# Side-chain choices in a minibinder against HPr

The target is the bacterial phosphocarrier protein HPr: MKELKVTLKNEEGLHARPAAMFVRAANQFTSDITIVSDGDEVNGKSIIGIMSLGLYSGQEITLQADGADEAEAVEYLANFIENELE

The starting design is an 83-residue minibinder: NNNDEGSPLFKRLFAEFEPKLDAFAVAVIDAGKEGKITEEQVDEKFDFAKYAAAKVIEGDLEALIKLFKALPKAIAELERLAQ

Backbone model:
Amino acid sequence: MKELKVTLKNEEGLHARPAAMFVRAANQFTSDITIVSDGDEVNGKSIIGIMSLGLYSGQEITLQADGADEAEAVEYLANFIENELE
Amino acid sequence: NNNDEGSPLFKRLFAEFEPKLDAFAVAVIDAGKEGKITEEQVDEKFDFAKYAAAKVIEGDLEALIKLFKALPKAIAELERLAQ
């Protein structure tokens, strides 16, 4: 398992459209993806899971990846959250 | 009841609904980026996804039953629009 801490930078956080964009990116990897916020853990390939966290701009989360491509997944997705969400 | 995970029916419907909603939302993103649907249509479909997620998070079984019936129709409409 690999993990990175990342800060949400888009102004509206991870609601429906940004959550779908993240899931689309996460689906490129075979690893299990987990988002951790305030001790709550959700499946990073689940829009319902992500939205249940109620994430907002400026919030720090932990991305975890566990699988054959875990290092690539966590690095890519952390960069995606910081740089490629609208 | 904050600890209630819902009925066995809720859990079964959720397990089938969740991956289909995920696939639908990703397909909406793809269709919008490919120019096959308008930005207004993308927004409408994400309003549906946002509503669906909220009802599931609330543990609303009646809403989940209705959404389970509605999602295949939304998928079919997206497929028709995106050809």
């Amino acid at each position: 398992m690999k993990e990175l801490k990342v800060t949400l930078k888009n102004e509206e956080g991870l609601h429906a459209r940004p959550a779908a964009m993240f899931v689309r990116a996460a689906n490129q990897f075979t690893s299990d993806i987990t988002i951790v916020s305030d001790g709550d853990e959700v499946n990073g390939k689940s829009i319902i899971g992500i939205m249940s966290l109620g994430l907002y701009s400026g919030q720090e989360i932990t991305l975890q990846a566990d699988g054959a491509d875990e290092a690539e997944a966590v690095e890519y997705l952390a960069n995606f959250i910081e740089n490629e969400l609208e | 009841n904050n600890n209630d995970e819902g009925s066995p029916l809720f859990k079964r419907l959720f397990a089938e609904f969740e991956p289909k909603l995920d696939a639908f939302a990703v397909a909406v993103i793809d269709a919008g980026k490919e120019g096959k649907i308008t930005e207004e249509q993308v927004d409408e479909k994400f309003d549906f996804a946002k509503y669906a997620a909220a009802k599931v998070i609330e543990g609303d079984l009646e809403a989940l039953i209705k959404l389970f019936k509605a999602l295949p129709k939304a998928i079919a409409e997206l497929e028709r629009l995106a050809q």

The site on HPr comprises a helix bearing Ala16, Arg17, Ala20, Met21 and Arg24, and a second region where Ser46 leads from a loop into helical Ile47, Ile48 and Met51. The binder covers it with two helices. Its Phe14, Phe17, Leu21 and Val56 surround target Ile48, while its acidic side chains meet the target's arginines and the region around Ser46.

All structures and binding effects here are computed predictions, not experimental findings. Each step ranks a variant against the template, the best design so far, and mutations carry forward only when the variant improves on it.

## Step 1: Glu18Leu, Asp30Ala, Phe46Leu

Against the template, this variant is predicted to lose heavily on affinity. In the template, binder Glu18 hydrogen-bonds to target Ser46, Asp30 pairs with target Arg24, and Phe46 covers target Ala16, Arg17 and Ala20. The mutations remove both carboxylates and the ring, but the variant cannot be placed reliably, so its contacts are unknown.

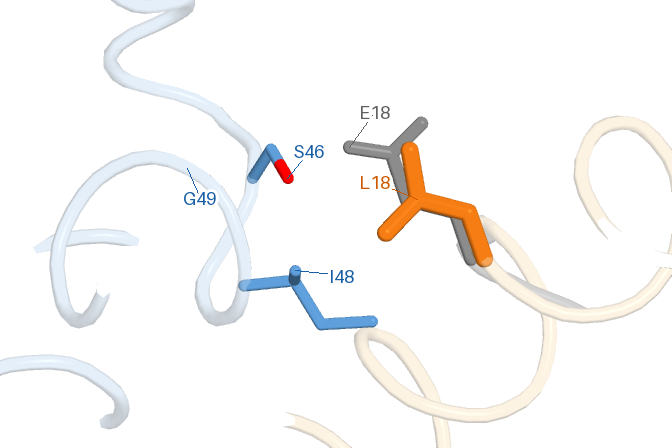
Glu18Leu near target Ser46, Ile48 and Gly49, with the old side chain gray, the new one orange and target residues blue. These views use one predicted model apiece and draw its polar contacts as dashes; a bond that most other predictions lack is treated as absent in the text.

## Step 2: Glu18His, Asp43Trp, Phe46Leu

These mutations are expected to leave the binder far less able to bind HPr. Tryptophan cannot reproduce the salt bridge from binder Asp43 to target Arg17. That may contribute, although no dependable structure emerges.

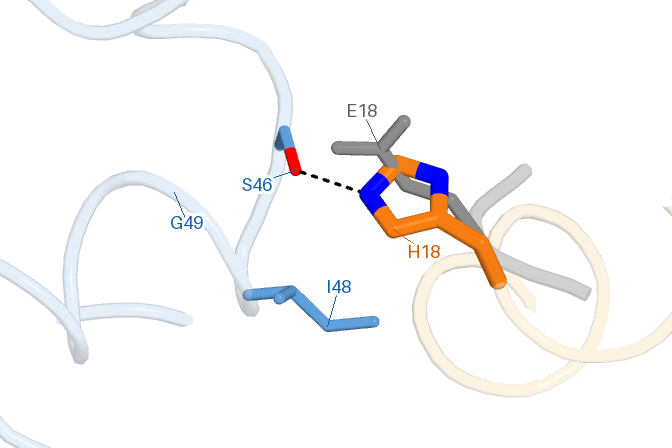
Glu18His near target Ser46, Ile48 and Gly49.

## Step 3: Glu18Gln, Asp43Met, Lys50Met

If the binder acquires these mutations, the modelled complex is much less stable. Binder Lys50 only grazes target Ala16 and Met51, whereas Met50 rests against them and reaches Ala20 and Ile47. However, binder Gln18 loses the hydrogen bond to target Ser46, Met43 loses the salt bridge to target Arg17, and the binder shifts. The added nonpolar contact apparently cannot compensate.

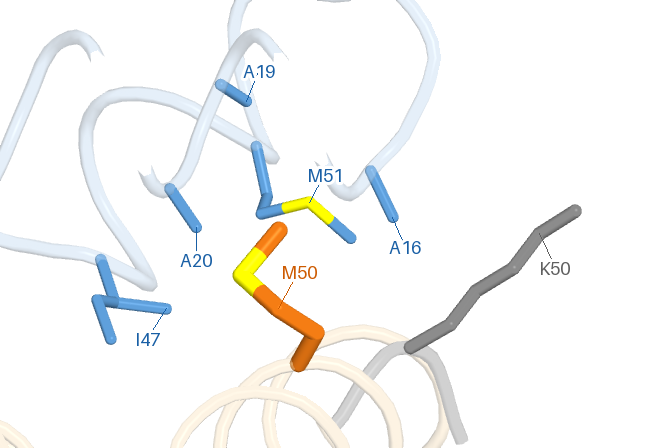
Lys50Met among target Ala16, Ala20, Ile47 and Met51.

## Step 4: Glu18Leu, Lys50Gly, Ile57Lys

This variant falls far below the template in predicted affinity. Binder Ile57, which lies against target Met51 and Ser52, becomes charged, the Glu18 carboxylate disappears, and glycine may loosen the binder's second helix. The pose is too uncertain to test these explanations.

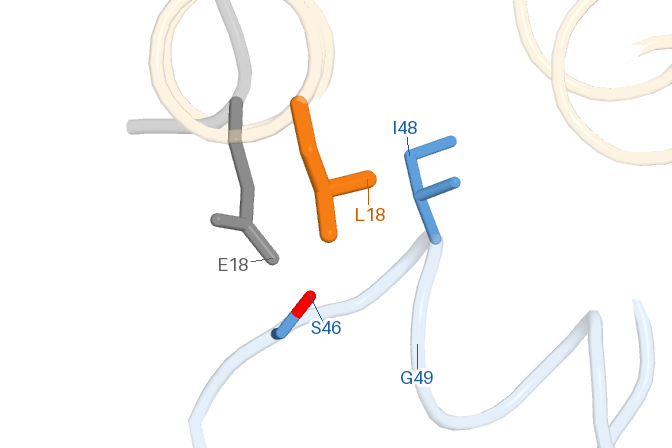
Glu18Leu beside target Ser46, Ile48 and Gly49.

## Step 5: Glu18Asn, Val26Gln, Lys50Tyr

These changes are predicted to leave the binder less able to bind. In a shifted pose, binder Tyr50 spreads over target Ala16, Arg17, Ala20 and Met51, and Gln26 hydrogen-bonds to target Asn27. The losses seem to weigh more: binder Asn18 lacks the bond to target Ser46, Phe14 and Phe17 leave target Ile48, and Asp30 no longer pairs with target Arg24.

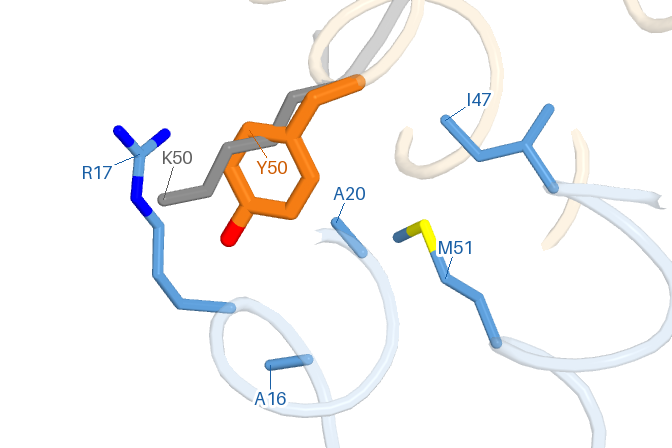
Lys50Tyr near target Ala16, Arg17, Ala20 and Met51, with the old binder laid onto the new pose.

## Step 6: Lys33Trp, Glu39Asp, Lys50Trp

With these mutations, the complex is expected to be far less stable. Replacing lysines that hardly engage HPr, binder Trp33 meets target Arg24, and Trp50 meets target His15, Ala16 and Met51. Yet the shorter binder Asp39 loses the salt bridge to target Arg17, suggesting that reach matters as well as charge.

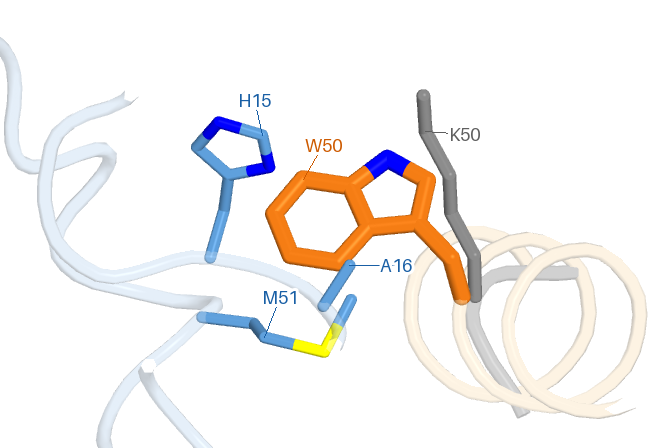
Lys50Trp beside target His15, Ala16 and Met51.

## Step 7: Glu18Gln, Ile29Val

Against the template, this pair loses on computed affinity. Binder Val29 keeps isoleucine's contacts with target Ala20, Met21 and Arg24, though it offers less surface. Binder Gln18 trades the hydrogen bond to target Ser46 for contact with Ile48. Either change could be responsible.

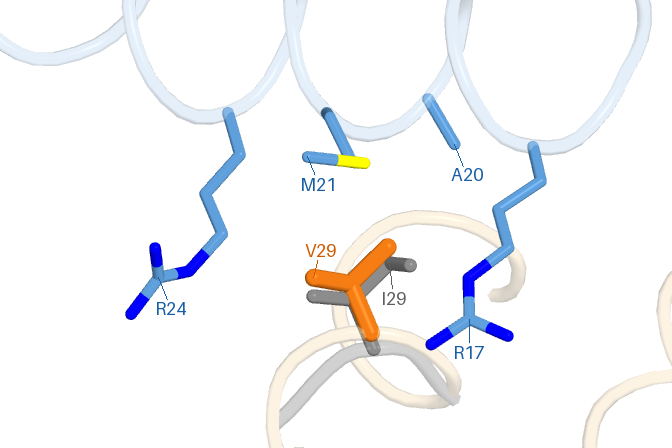
Ile29Val among target Arg17, Ala20, Met21 and Arg24.

## Step 8: Ala25Leu, Asp30Gln

This variant is predicted to be much less able to bind. Binder Leu25 settles against target Ile47, which alanine only brushes, while Gln30 replaces the salt bridge to target Arg24 with a hydrogen bond. Binder Ile57 also leaves target Met51. Lost charge, added bulk or both may be at fault.

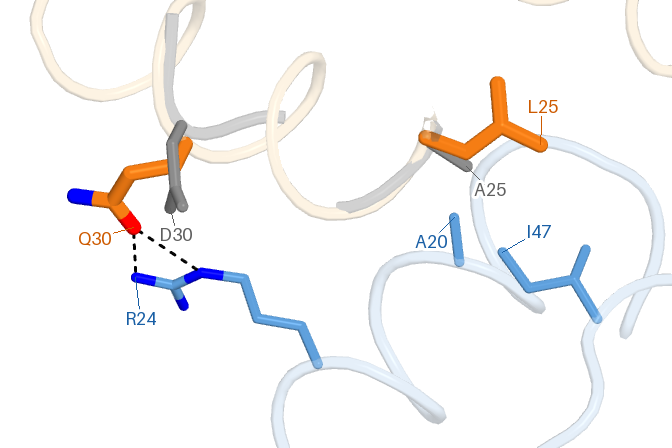
Ala25Leu and Asp30Gln with target Ala20, Arg24 and Ile47.

## Step 9: Phe14Tyr, Phe46Trp

Given these substitutions, the modelled complex becomes far less stable. Binder Tyr14 still touches target Ile48, and Trp46 keeps phenylalanine's partners while adding target Ile47. The contacts do not explain the loss.

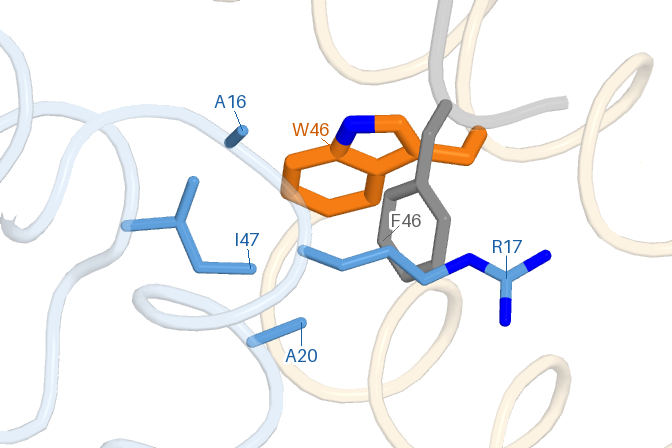
Phe46Trp among target Ala16, Arg17, Ala20 and Ile47.

## Step 10: Phe14Ile, Lys50Met

This pair trails the template by a wide margin in predicted affinity. Binder Met50 makes fuller contact with target Ala16 and Met51, but binder positions 14 and 17 both disengage from target Ile48. Thinning the aromatic cover over that hydrophobic side chain is a plausible cost.

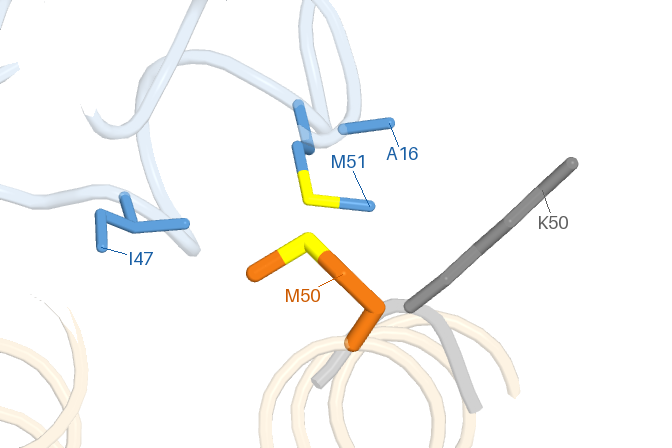
Lys50Met beside target Ala16, Ile47 and Met51.

## Step 11: Ile29Gln, Asp30Val, Phe46Leu

These mutations are expected to weaken binding greatly. Binder Gln29 hydrogen-bonds to target Arg24, but Val30 cannot keep the salt bridge to it. Binder positions 29 and 46 also both release target Ala20, so charge pairing and close fit probably suffer together.

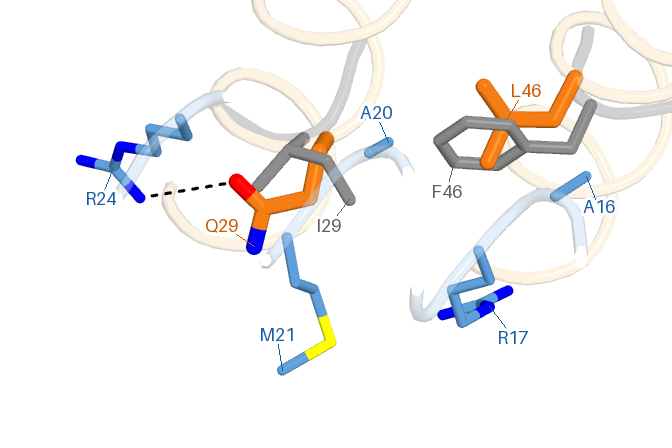
Ile29Gln and Phe46Leu with target Ala16, Arg17, Ala20, Met21 and Arg24.

## Step 12: Leu21Gln, Ile29Val, Asp43Lys

If the binder takes on these changes, the predicted complex is much less stable. Binder Leu21, a nonpolar partner of target Ile48, turns polar, and Lys43 puts positive charge where aspartate pairs with target Arg17. Repulsion is plausible, but there is no trustworthy pose to show it.

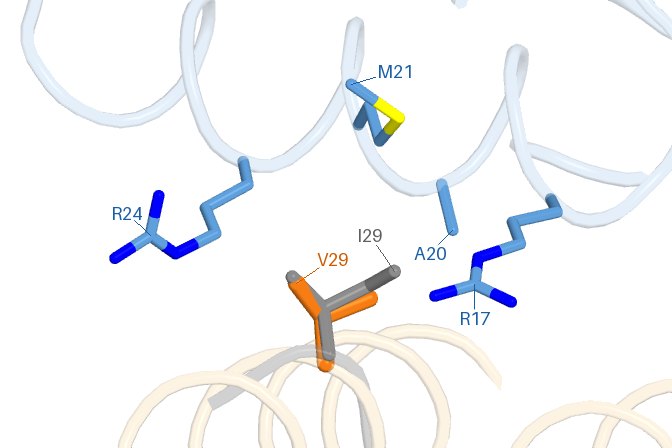
Ile29Val near target Arg17, Ala20, Met21 and Arg24, with the variant laid onto the template's pose.

## Step 13: Phe46Glu, Lys50Asp

Against the template, this pair wins on predicted affinity. Binder Asp50 contacts target Ala16 and hydrogen-bonds to its backbone, where lysine only skims the surface. Of phenylalanine's partners, binder Glu46 keeps only target Arg17.

Target Ala16 lies at the start of a helix, where free backbone NH groups typically welcome a carboxylate, and Arg17 adds positive charge nearby. This may explain why acids suit the patch, although neither mutation is tested alone. Both carry forward into the new template.

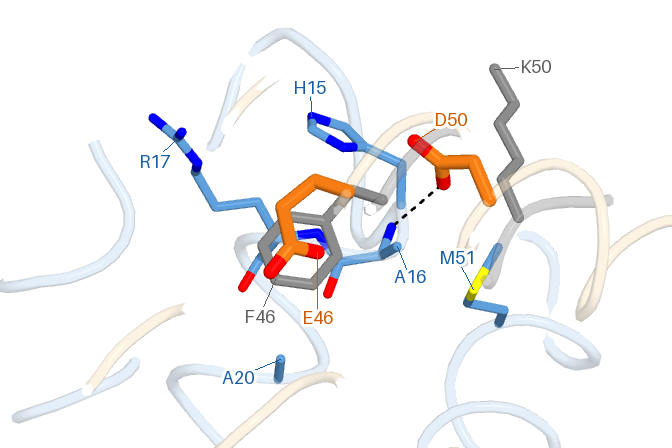
Phe46Glu and Lys50Asp with target His15, Ala16, Arg17, Ala20 and Met51.

## Step 14: Asp22Ile, Val26Ile, Ile57Gln

This variant is predicted to bind far less well than the new template. Binder Ile22 touches target Val23 and Ile47 but cannot make aspartate's hydrogen bond to the Ile47 backbone. Binder Gln57 gives up target Ile48 and Met51, keeping only Ser52. New bonds from binder Glu18 to the target backbone apparently fail to make up the difference.

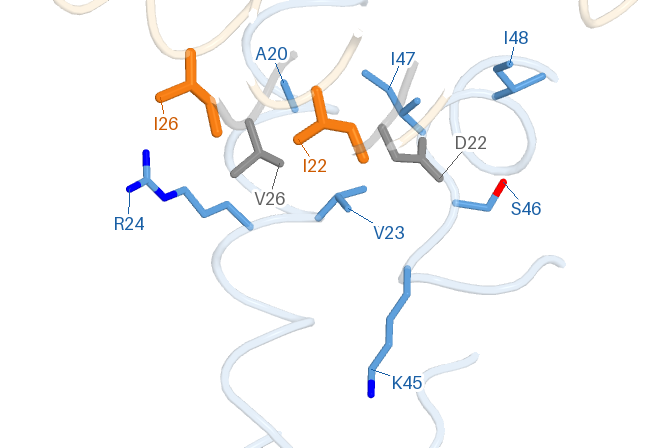
Asp22Ile and Val26Ile near target Val23, Arg24, Ser46 and Ile47.

## Step 15: Ile29Val, Asp50Thr

With this pair, the complex is expected to be less stable. Binder Val29 keeps the same partners, whereas Thr50 loses the backbone hydrogen bond to target Ala16. That loss is a likely cause, though the smaller valine may contribute.

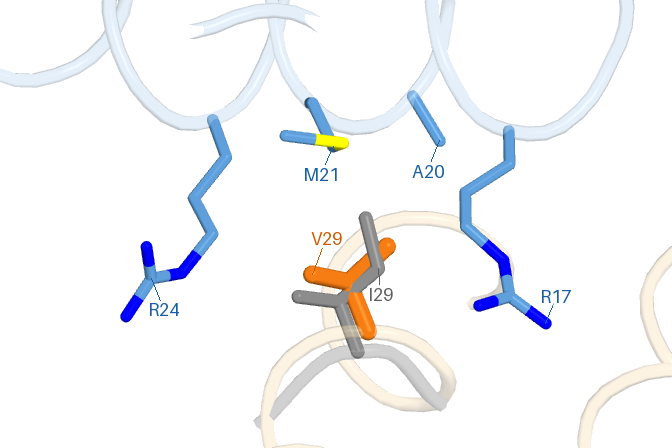
Ile29Val beside target Arg17, Ala20, Met21 and Arg24.

## Step 16: Pro19Lys, Ile29Leu

This variant loses to the template on modelled affinity. Binder position 19 has no lasting contact with HPr before or after, and Leu29 adds target Arg17 to isoleucine's partners. Elsewhere, binder Phe14 and Ile57 withdraw from target Ile48, which may account for the decline.

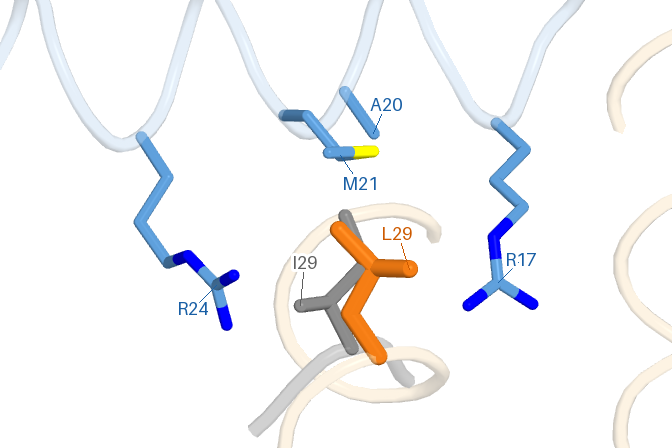
Ile29Leu among target Arg17, Ala20, Met21 and Arg24.

## Step 17: Ala25Gly, Ile29Leu, Lys33Asp

These mutations are predicted to leave the binder better able to bind. Binder Lys33 scarcely reaches target Arg24, whereas Asp33 forms a salt bridge with it. Binder Leu29 retains target Ala20, Met21 and Arg24, and Gly25, like alanine, makes only glancing contact.

The charge reversal is the most direct explanation, though it is not isolated. Leu29 also appears in the previous, losing variant, so it does not ensure a gain. All three mutations join the template.

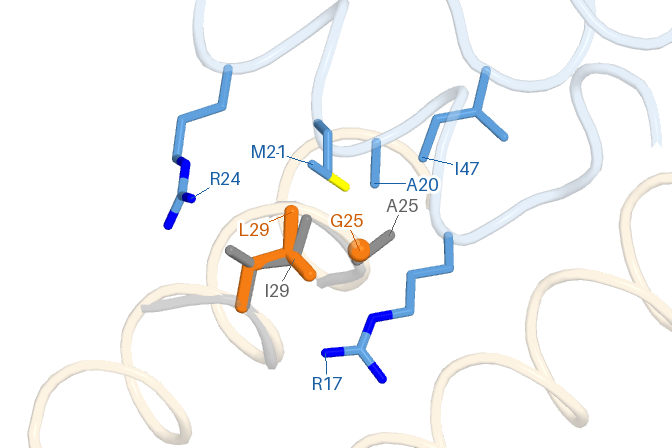
Ile29Leu and Ala25Gly with target Arg17, Ala20, Met21, Arg24 and Ile47.

## Step 18: Asp22Glu, Ala49Ser, Val56Met

If the binder acquires these changes, the computed complex is far less stable. Binder Glu22 keeps the backbone bond to target Ile47, Met56 stays against target Ile48, and Ser49 remains marginal. Although binder Glu46 gains a salt bridge to target Arg17, binder Leu21 and Ile57 lose target Ile48. The longer side chains may disturb the fit there.

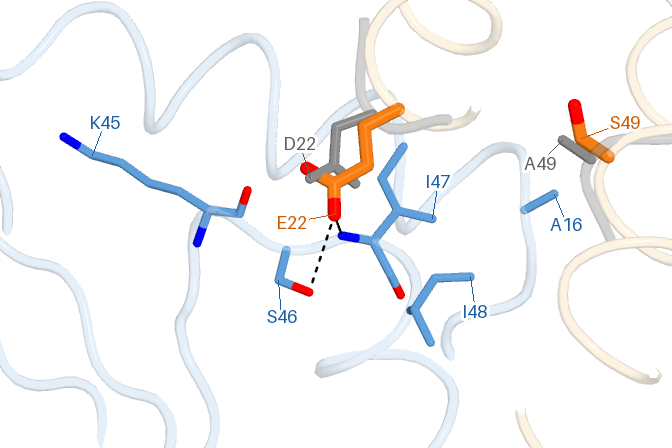
Asp22Glu and Ala49Ser near target Ala16, Ser46, Ile47 and Ile48.

## Step 19: Gly6Glu, Asp22Thr, Gly59Ser

Against the template, this variant loses heavily on predicted affinity. Binder Thr22 lacks the carboxylate that bonds to the backbone of target Ile47. The binder's loop glycines make no sustained contact with HPr, but replacing them could strain the fold. Without a reliable pose, both ideas remain tentative.

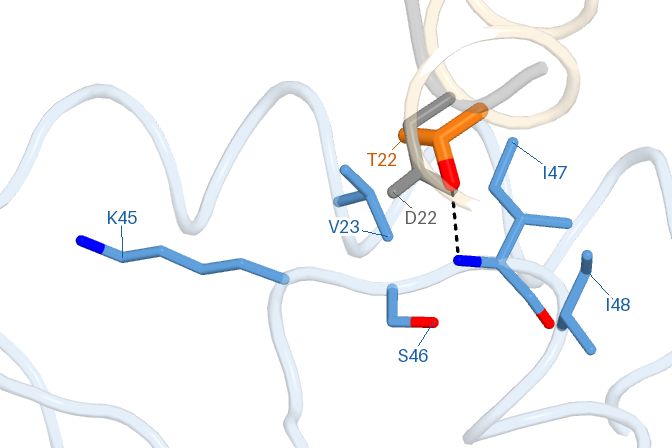
Asp22Thr near target Val23, Lys45, Ser46, Ile47 and Ile48.

## What HPr wants from a binder

The best design comes from step 17 and combines Ala25Gly, Ile29Leu, Lys33Asp, Phe46Glu and Lys50Asp. It is predicted to bind far better than the start, and its interface is modelled with confidence.

Its sequence is: NNNDEGSPLFKRLFAEFEPKLDAFGVAVLDAGDEGKITEEQVDEKEDFADYAAAKVIEGDLEALIKLFKALPKAIAELERLAQ

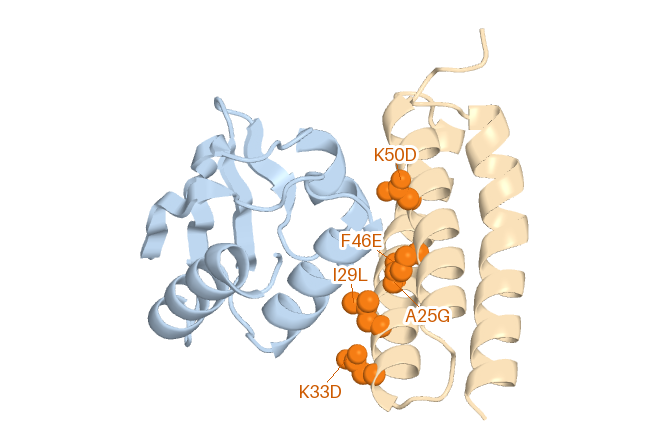
The final complex, with the target pale blue, the binder pale orange and side chains that differ from the start as orange spheres.

The predictions favor well-placed acids. Binder Asp30 and Asp33 pair with target Arg24, while binder Glu39 and Asp43 pair with target Arg17, which binder Glu46 also touches. For hydrogen bonds, binder Glu18 serves target Ser46, and binder Asp22 and Asp50 meet the backbones of target Ile47 and Ala16, respectively.

They also favor a close nonpolar fit. Binder Phe14, Phe17, Leu21, Val56 and Ile57 enclose target Ile48; binder Ala53 and Ile57 cover target Met51; and binder Val26 and Leu29 lie along the target helix from Ala20 to Arg24.

Because mutations come in groups, lessons about single positions are inferences. Still, the predictions argue against removing the interface acids, changing their length or loosening the cluster around target Ile48. Large hydrophobic residues at binder position 50 add contact yet appear only in losing variants, a reminder that more contact need not mean stronger predicted binding.